A methionine on one of the target's helices, flanked by isoleucines and a leucine, forms a greasy patch that both helices of a 65-residue minibinder lean against. The target is the protein required for attachment to host cells from Hahella, or possibly one domain of it. Every structure here is computed, and every statement about binding comes from a prediction of the interface, with nothing measured.

Target sequence: MTTWVLAADTTHARLFSCDTPKGALQELETLTHPINRLMEQKIVSDRNGGMMNGSGNHSYGEADRKKHEEVERFAKRVNERLNEGLNKKQYDKLYILSEPTFLGVLRRQMNSNVRHCVAAEVDKNLTVHPVKDIRGHLPDYL

Starting binder: GPSPREIVRILLRRYRRAERELSQLRRDADRFGGFGTPERERAYERISRRKQRLFDLMFYYAERI

Computed backbone of the complex, before any changes:
Amino acid sequence: MTTWVLAADTTHARLFSCDTPKGALQELETLTHPINRLMEQKIVSDRNGGMMNGSGNHSYGEADRKKHEEVERFAKRVNERLNEGLNKKQYDKLYILSEPTFLGVLRRQMNSNVRHCVAAEVDKNLTVHPVKDIRGHLPDYL
Amino acid sequence: GPSPREIVRILLRRYRRAERELSQLRRDADRFGGFGTPERERAYERISRRKQRLFDLMFYYAERI
């Protein structure tokens, strides 16, 4: 039995595996939201127009919608990775530790096969925490 | 005052700084087997919240470019 552990927030998703029920986590990969590149592109582009000197989308609602689109896009990448791993039979059980808002997005998008593998969810952002702290938020026996 | 483009540039610089600070805290904690002190844990939480605010603000001002 192989267990996967996902620690995620809106900008980073760290994926770990554990081959034994009491074993240590081994980091597999990190998915990162490309916010740096996205914002650099917006800085050099005129595509959004001059909001301060013209008409356009300058409400909090528009900015919030664009932010949610990016969070949704990132959650989709994370869910696709979980689905790929399941299709390749790389895990039988999944634990998710996530920032609460991002956890909701992940759950809403998650397909039923992956969802069935989820043993527990921890709604706490531990994404940048040391791996031993992440392991410590999980049951002693995975 | 500064244009939305210049504000996003400033916010992005601060966001990158916050990311570097969090990365350093994680590396230190890995070396010591945990945060080690409540002060380090509180610093992580403060910087994490600041990073999230900067993320949100960048979207706000990017719509005004």

That methionine is the target's M39. From the binder, V8 and L12 reach it from the first helix, and M58, F59 and A62 from the second. The loop joining the helices lies near the target's H129 and P130. Each round mutates the template, the best design so far, and is compared with it.

Round 1 changes I to L at position 65, the binder's C-terminus. Given this mutation, the variant is expected to equal the template in binding. Isoleucine rests on the target's K42, and leucine also reaches I43 and D46, while the binder's R5 loses a hydrogen bond to the backbone of target S45. The extra reach brings no net benefit, and I65 stays.

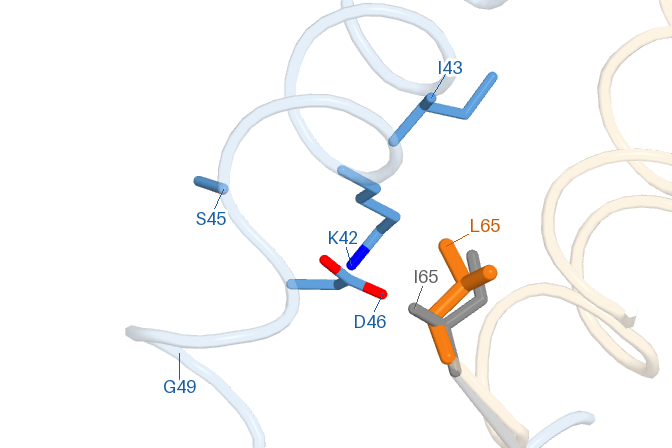
I to L at position 65 near the target's K42, I43 and D46, with the old side chain gray, the new one orange and target residues blue. The close-ups each come from a single predicted structure, whose polar contacts are dashed; the text follows the consensus of the predictions, so the two can differ.

Round 2 changes D to E at position 30, late in the first helix. The way I read the prediction, this is a gain for binding. Aspartate only lies against the target's P130, whereas glutamate keeps that contact and forms a salt bridge with target R14. The added methylene probably brings the carboxylate within range, usefully so where the binder's own R26 puts a second positive charge near R14. E30 enters the template.

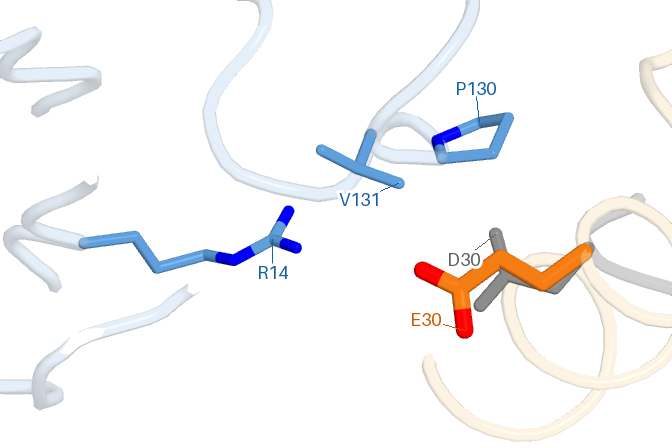
D to E at position 30, with the target's R14, P130 and V131.

Round 3 changes L to A at position 12, in the first helix. Following this mutation, the modelled complex is equally stable. Leucine covers the target's N36 and M39, while alanine only grazes N36, and the binder's R16 loses its polar bonds to target N36 and E40. The contacts do not explain why these losses cost nothing. The template keeps L12.

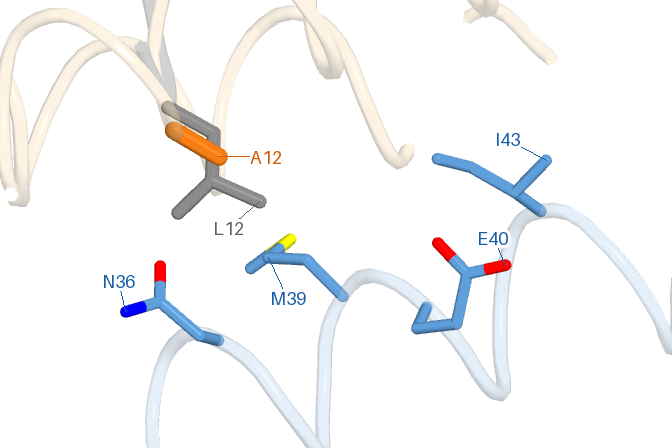
L to A at position 12, with the target's N36, M39 and E40.

Round 4 combines R to F at position 5, V to A at position 8 and L to K at position 22, all in the first helix. Together they seem to diminish predicted affinity sharply, and the binder can no longer be placed with confidence. In the template, R5 hydrogen-bonds to the backbone of target I43 and S45, V8 sits on M39 and I43, and L22 sits on V128. The set removes a hydrogen-bond donor, shrinks one hydrophobic contact and puts a charge at another. Blame cannot be divided, and all three are dropped.

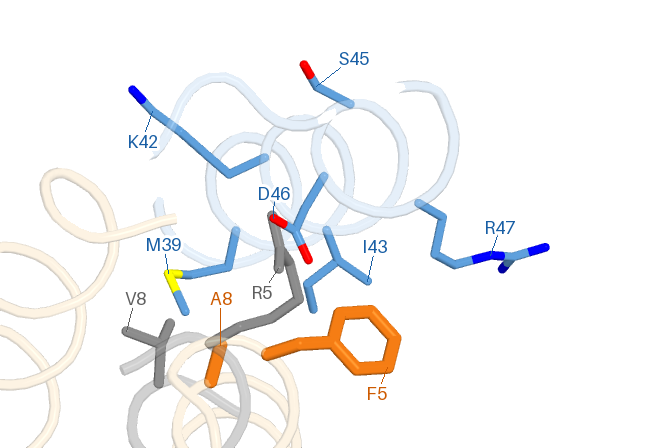
R to F at position 5 and V to A at position 8, with the target's M39, I43 and S45.

Round 5 changes E to D at position 19, midway along the first helix. Compared with the template, the variant's predicted binding is judged equivalent. Glutamate hydrogen-bonds to the target's H12, which the shorter aspartate scarcely reaches, so this bond appears to contribute little. E19 remains.

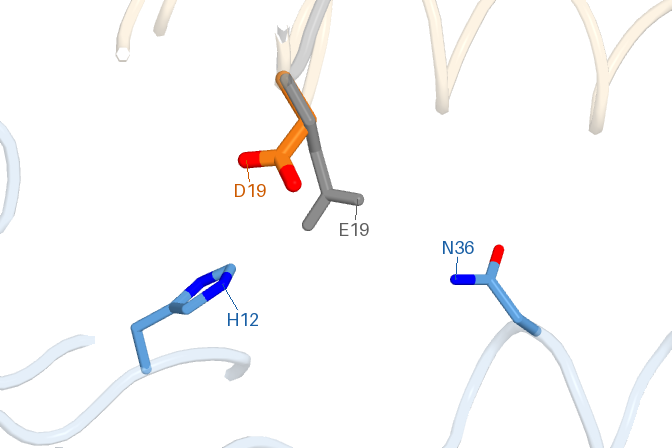
E to D at position 19, with the target's H12 and N36.

Round 6 changes E to D at position 63, at the end of the second helix. The modelled interaction gains strength over the template. Glutamate pairs with the target's K66 but also sits close to its negatively charged E62. Aspartate keeps the salt bridge and avoids that close approach, which plausibly outweighs a lost backbone hydrogen bond to target H58. Farther away, the backbone of binder G33 and G36 bonds to target K132 and D133, and binder E41 pairs with target K124, so the gain may not be purely local. D63 is carried forward.

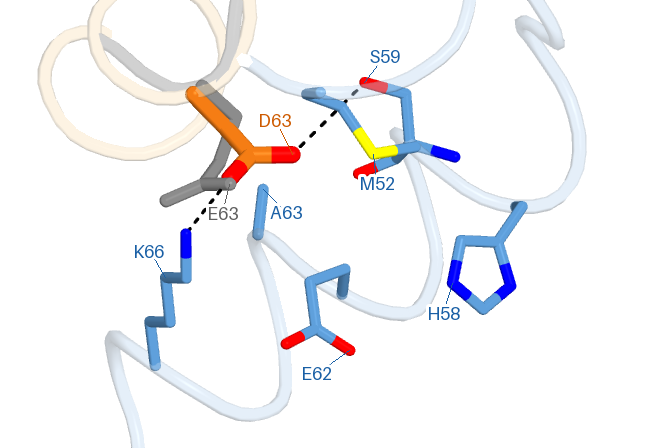
E to D at position 63, with the target's H58, E62, A63 and K66.

Round 7 changes Y to K at position 44, in the second helix. With lysine there, the variant is expected to fall far short of the template, and no reliable bound structure emerges. Tyrosine spreads over the target's V128, H129 and P130. A charged, flexible side chain is probably a poor cover for this largely nonpolar surface. Y44 is retained.

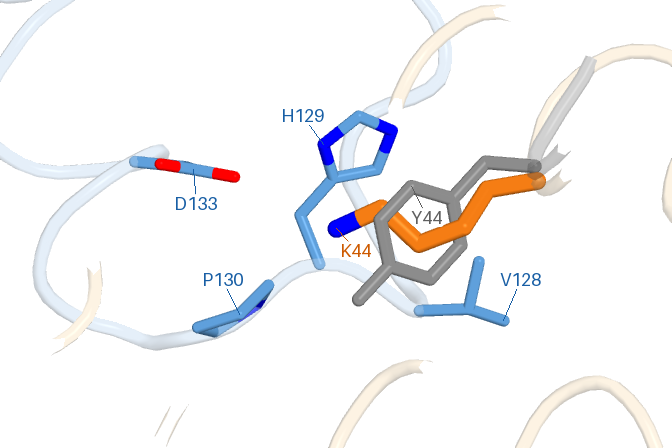
Y to K at position 44, laid onto the earlier design's pose, with the target's V128, H129 and P130.

Round 8 changes F to M at position 35, in the connecting loop. As I read it, this is a non-event for predicted binding. Phenylalanine by now only brushes the target's K132 and D133, and methionine brushes D133 alone. The salt bridge from binder E41 to target K124 disappears without apparent cost. The template is unchanged.

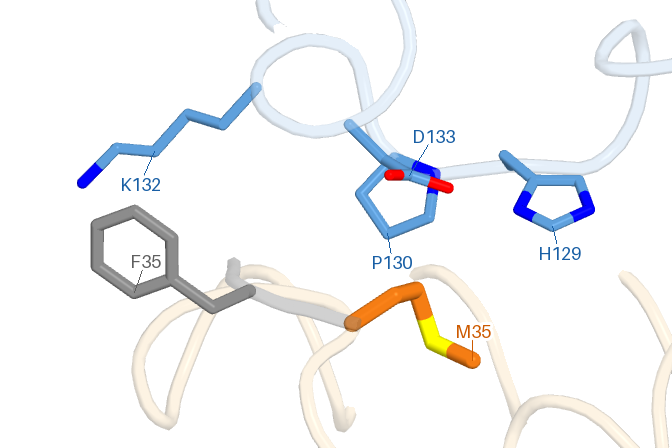
F to M at position 35, with the target's K132 and D133.

Round 9 changes F to L at position 35. After this mutation, the computed complex is as stable as before. Leucine skims the same two target residues as phenylalanine, while binder G36 loses its bond to target D133 and binder R64 meets target H58. The aromatic ring looks dispensable, but with nothing gained, F35 stays.

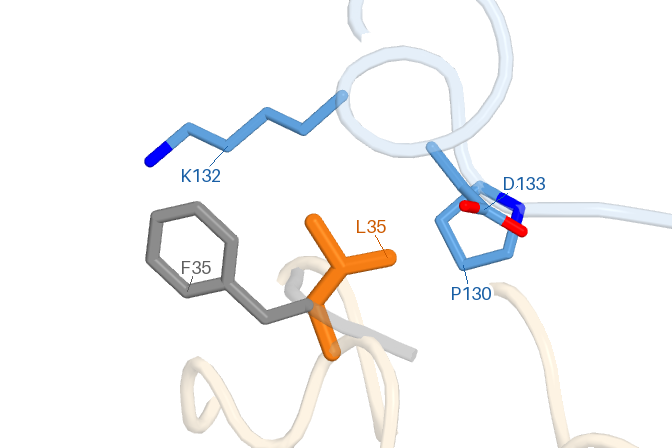
F to L at position 35, with the target's P130, K132 and D133.

Round 10 combines Q to R at position 24, F to K at position 35 and Y to L at position 44. The combination seems to cut predicted affinity severely, leaving the binder's placement uncertain. Of the original residues, Q24 in the first helix has no lasting target contact, F35 has only glancing ones, and Y44 covers target V128 through P130. Two added positive charges and a smaller hydrophobe arrive together, so the cause is unresolved. The set is discarded.

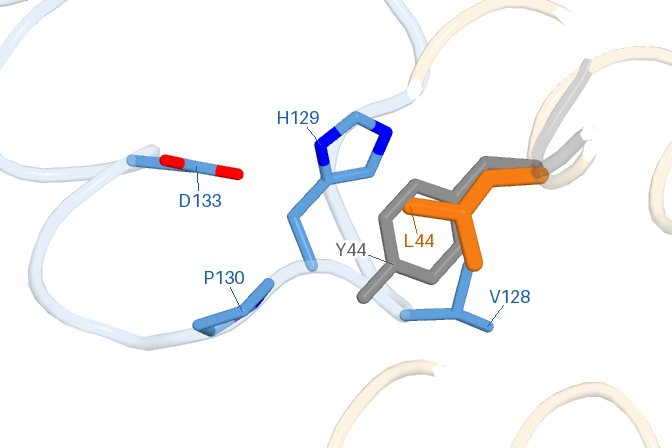
Y to L at position 44, laid onto the earlier design's pose, with the target's V128, H129 and P130.

Round 11 changes F to P at position 59, in the second helix. Set against the template, the variant's computed binding is judged far worse. Phenylalanine nestles among the target's I35, L38 and M39 and against K66, K67 and E70. Proline retains only K66 and E70, abandoning the hydrophobic residues, and the binder loop loses its bonds to target K132 and D133. Lacking a backbone NH, proline may also distort the helix. F59 is kept.

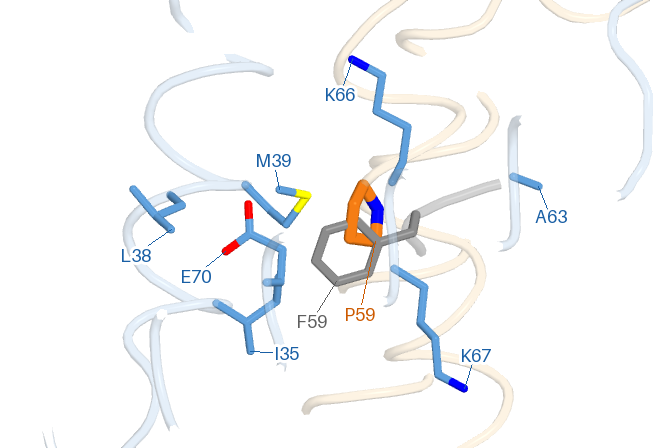
F to P at position 59, with the target's I35, L38, M39, K66, K67 and E70.

Round 12 changes L to Y at position 22. The predicted interaction loses much of its strength against the template. Leucine touches the target's V128, and tyrosine keeps that contact while adding packing and a hydrogen bond to the backbone of T127. However, binder R26 comes off target H129 and P130, and binder R16 loses its bond to target N36. The larger ring may displace the first helix, though the contacts alone hardly explain so large a drop. L22 stays.

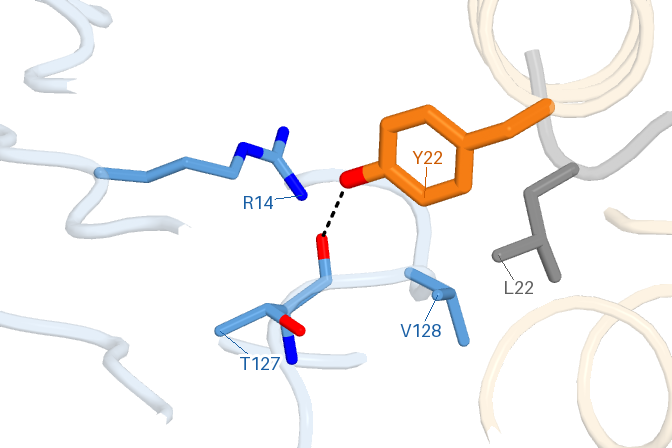
L to Y at position 22, with the target's R14, T127 and V128.

Round 13 changes F to K at position 35, this time alone. Given this mutation, the variant is expected to match the template. Lysine makes no persistent contact where phenylalanine brushed target K132 and D133, and binder E41 again lets go of target K124. Position 35 thus tolerates a charge, and this mutation alone does not account for round 10. It is not adopted.

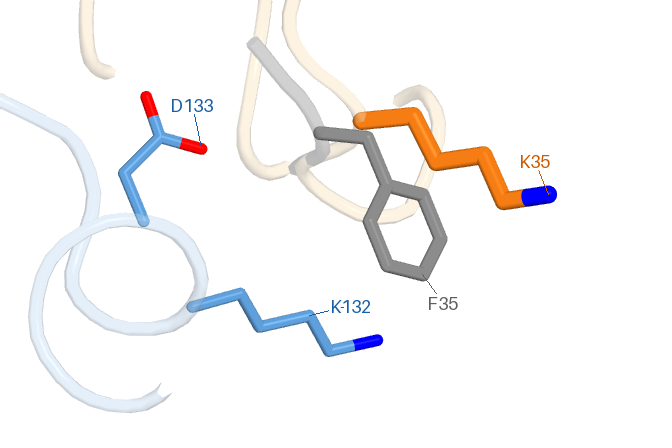
F to K at position 35, with the target's K132 and D133.

Round 14 changes F to E at position 59. To my eye, the prediction shows a heavy loss for binding, with no dependable bound arrangement. A carboxylate replaces the ring that lay against target I35, L38 and M39, and the nearby K66 and K67 do not rescue it. Since glutamate suits helices and fares badly just as proline does, lost hydrophobic packing is the likely shared cause. The template keeps F59.

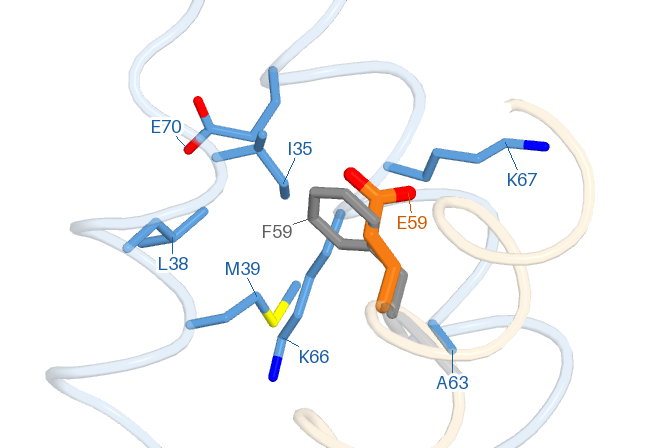
F to E at position 59, laid onto the earlier design's pose, with the target's I35, L38, M39, K66 and K67.

Round 15 combines G to E at position 34 and G to S at position 36, both in the loop, with Y to L at position 44. Following these mutations, the modelled complex is more stable. Where G34 skimmed target P130, K132 and D133, glutamate skims only K132. S36 keeps glycine's backbone bond to target D133 and adds a second hydrogen bond to it. L44 touches only target H129, while binder E30 renews its salt bridge with target R14 and bonds to the backbone of V131.

Replacing two glycines may also steady the loop, but no single mutation can be credited. Leucine at 44 is evidently acceptable in this company, so round 10 may reflect R24 or that particular combination. All three mutations enter the template.

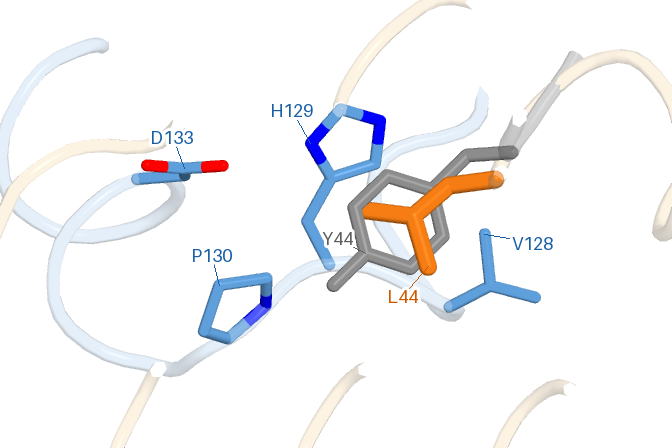
Y to L at position 44, with the target's V128, H129, P130 and D133.

Round 16 changes R to Q at position 16, in the first helix. This seems to leave predicted affinity intact. Arginine now only grazes the target's N36, whereas glutamine lies against it and forms a hydrogen bond. Such an exposed bond may do little more than replace one to water. R16 remains.

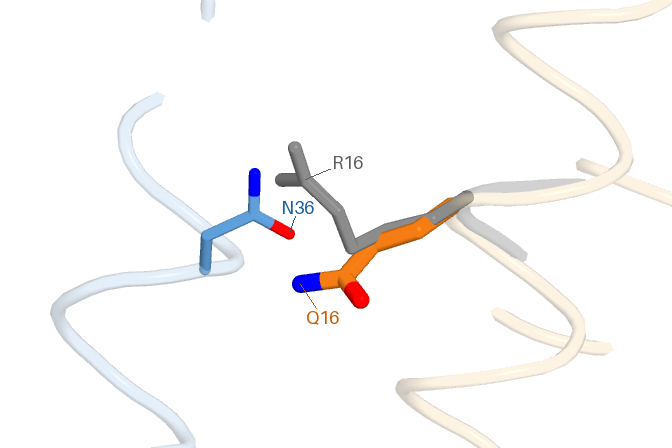
R to Q at position 16, with the target's N36.

The best design overall is the round 15 template, carrying E30, E34, S36, L44 and D63. It is predicted to bind far better than the starting design, with a confidently modelled interface.

Final binder: GPSPREIVRILLRRYRRAERELSQLRRDAERFGEFSTPERERALERISRRKQRLFDLMFYYADRI

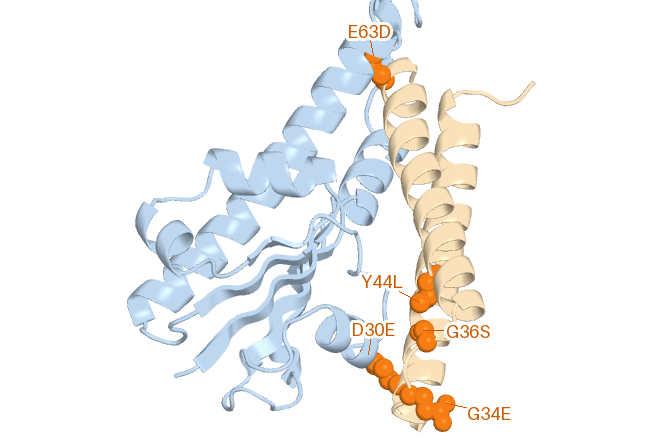
The whole final complex, with the target pale blue, the binder pale orange and side chains that differ from the start as orange spheres.

For this target, the predictions favor a large hydrophobic residue at binder position 59, where phenylalanine meets target I35, L38 and M39. Binder V8, F55 and M58 surround that contact, though none is tested alone. At the target's V128 to P130 stretch, they favor leucine at binder position 22 and an uncharged, hydrophobic side chain at 44, either tyrosine or, alongside E34 and S36, leucine.

Acidic side chains are favored at lengths that fit their partners: glutamate at binder position 30 to reach target R14, and aspartate at 63 to pair with target K66 without crowding the charge of E62. Binder positions 12, 16, 19, 35 and 65 accept the substitutions tried with no predicted benefit. The predictions argue against proline or glutamate at 59, lysine at 44, tyrosine at 22, and the combinations of rounds 4 and 10.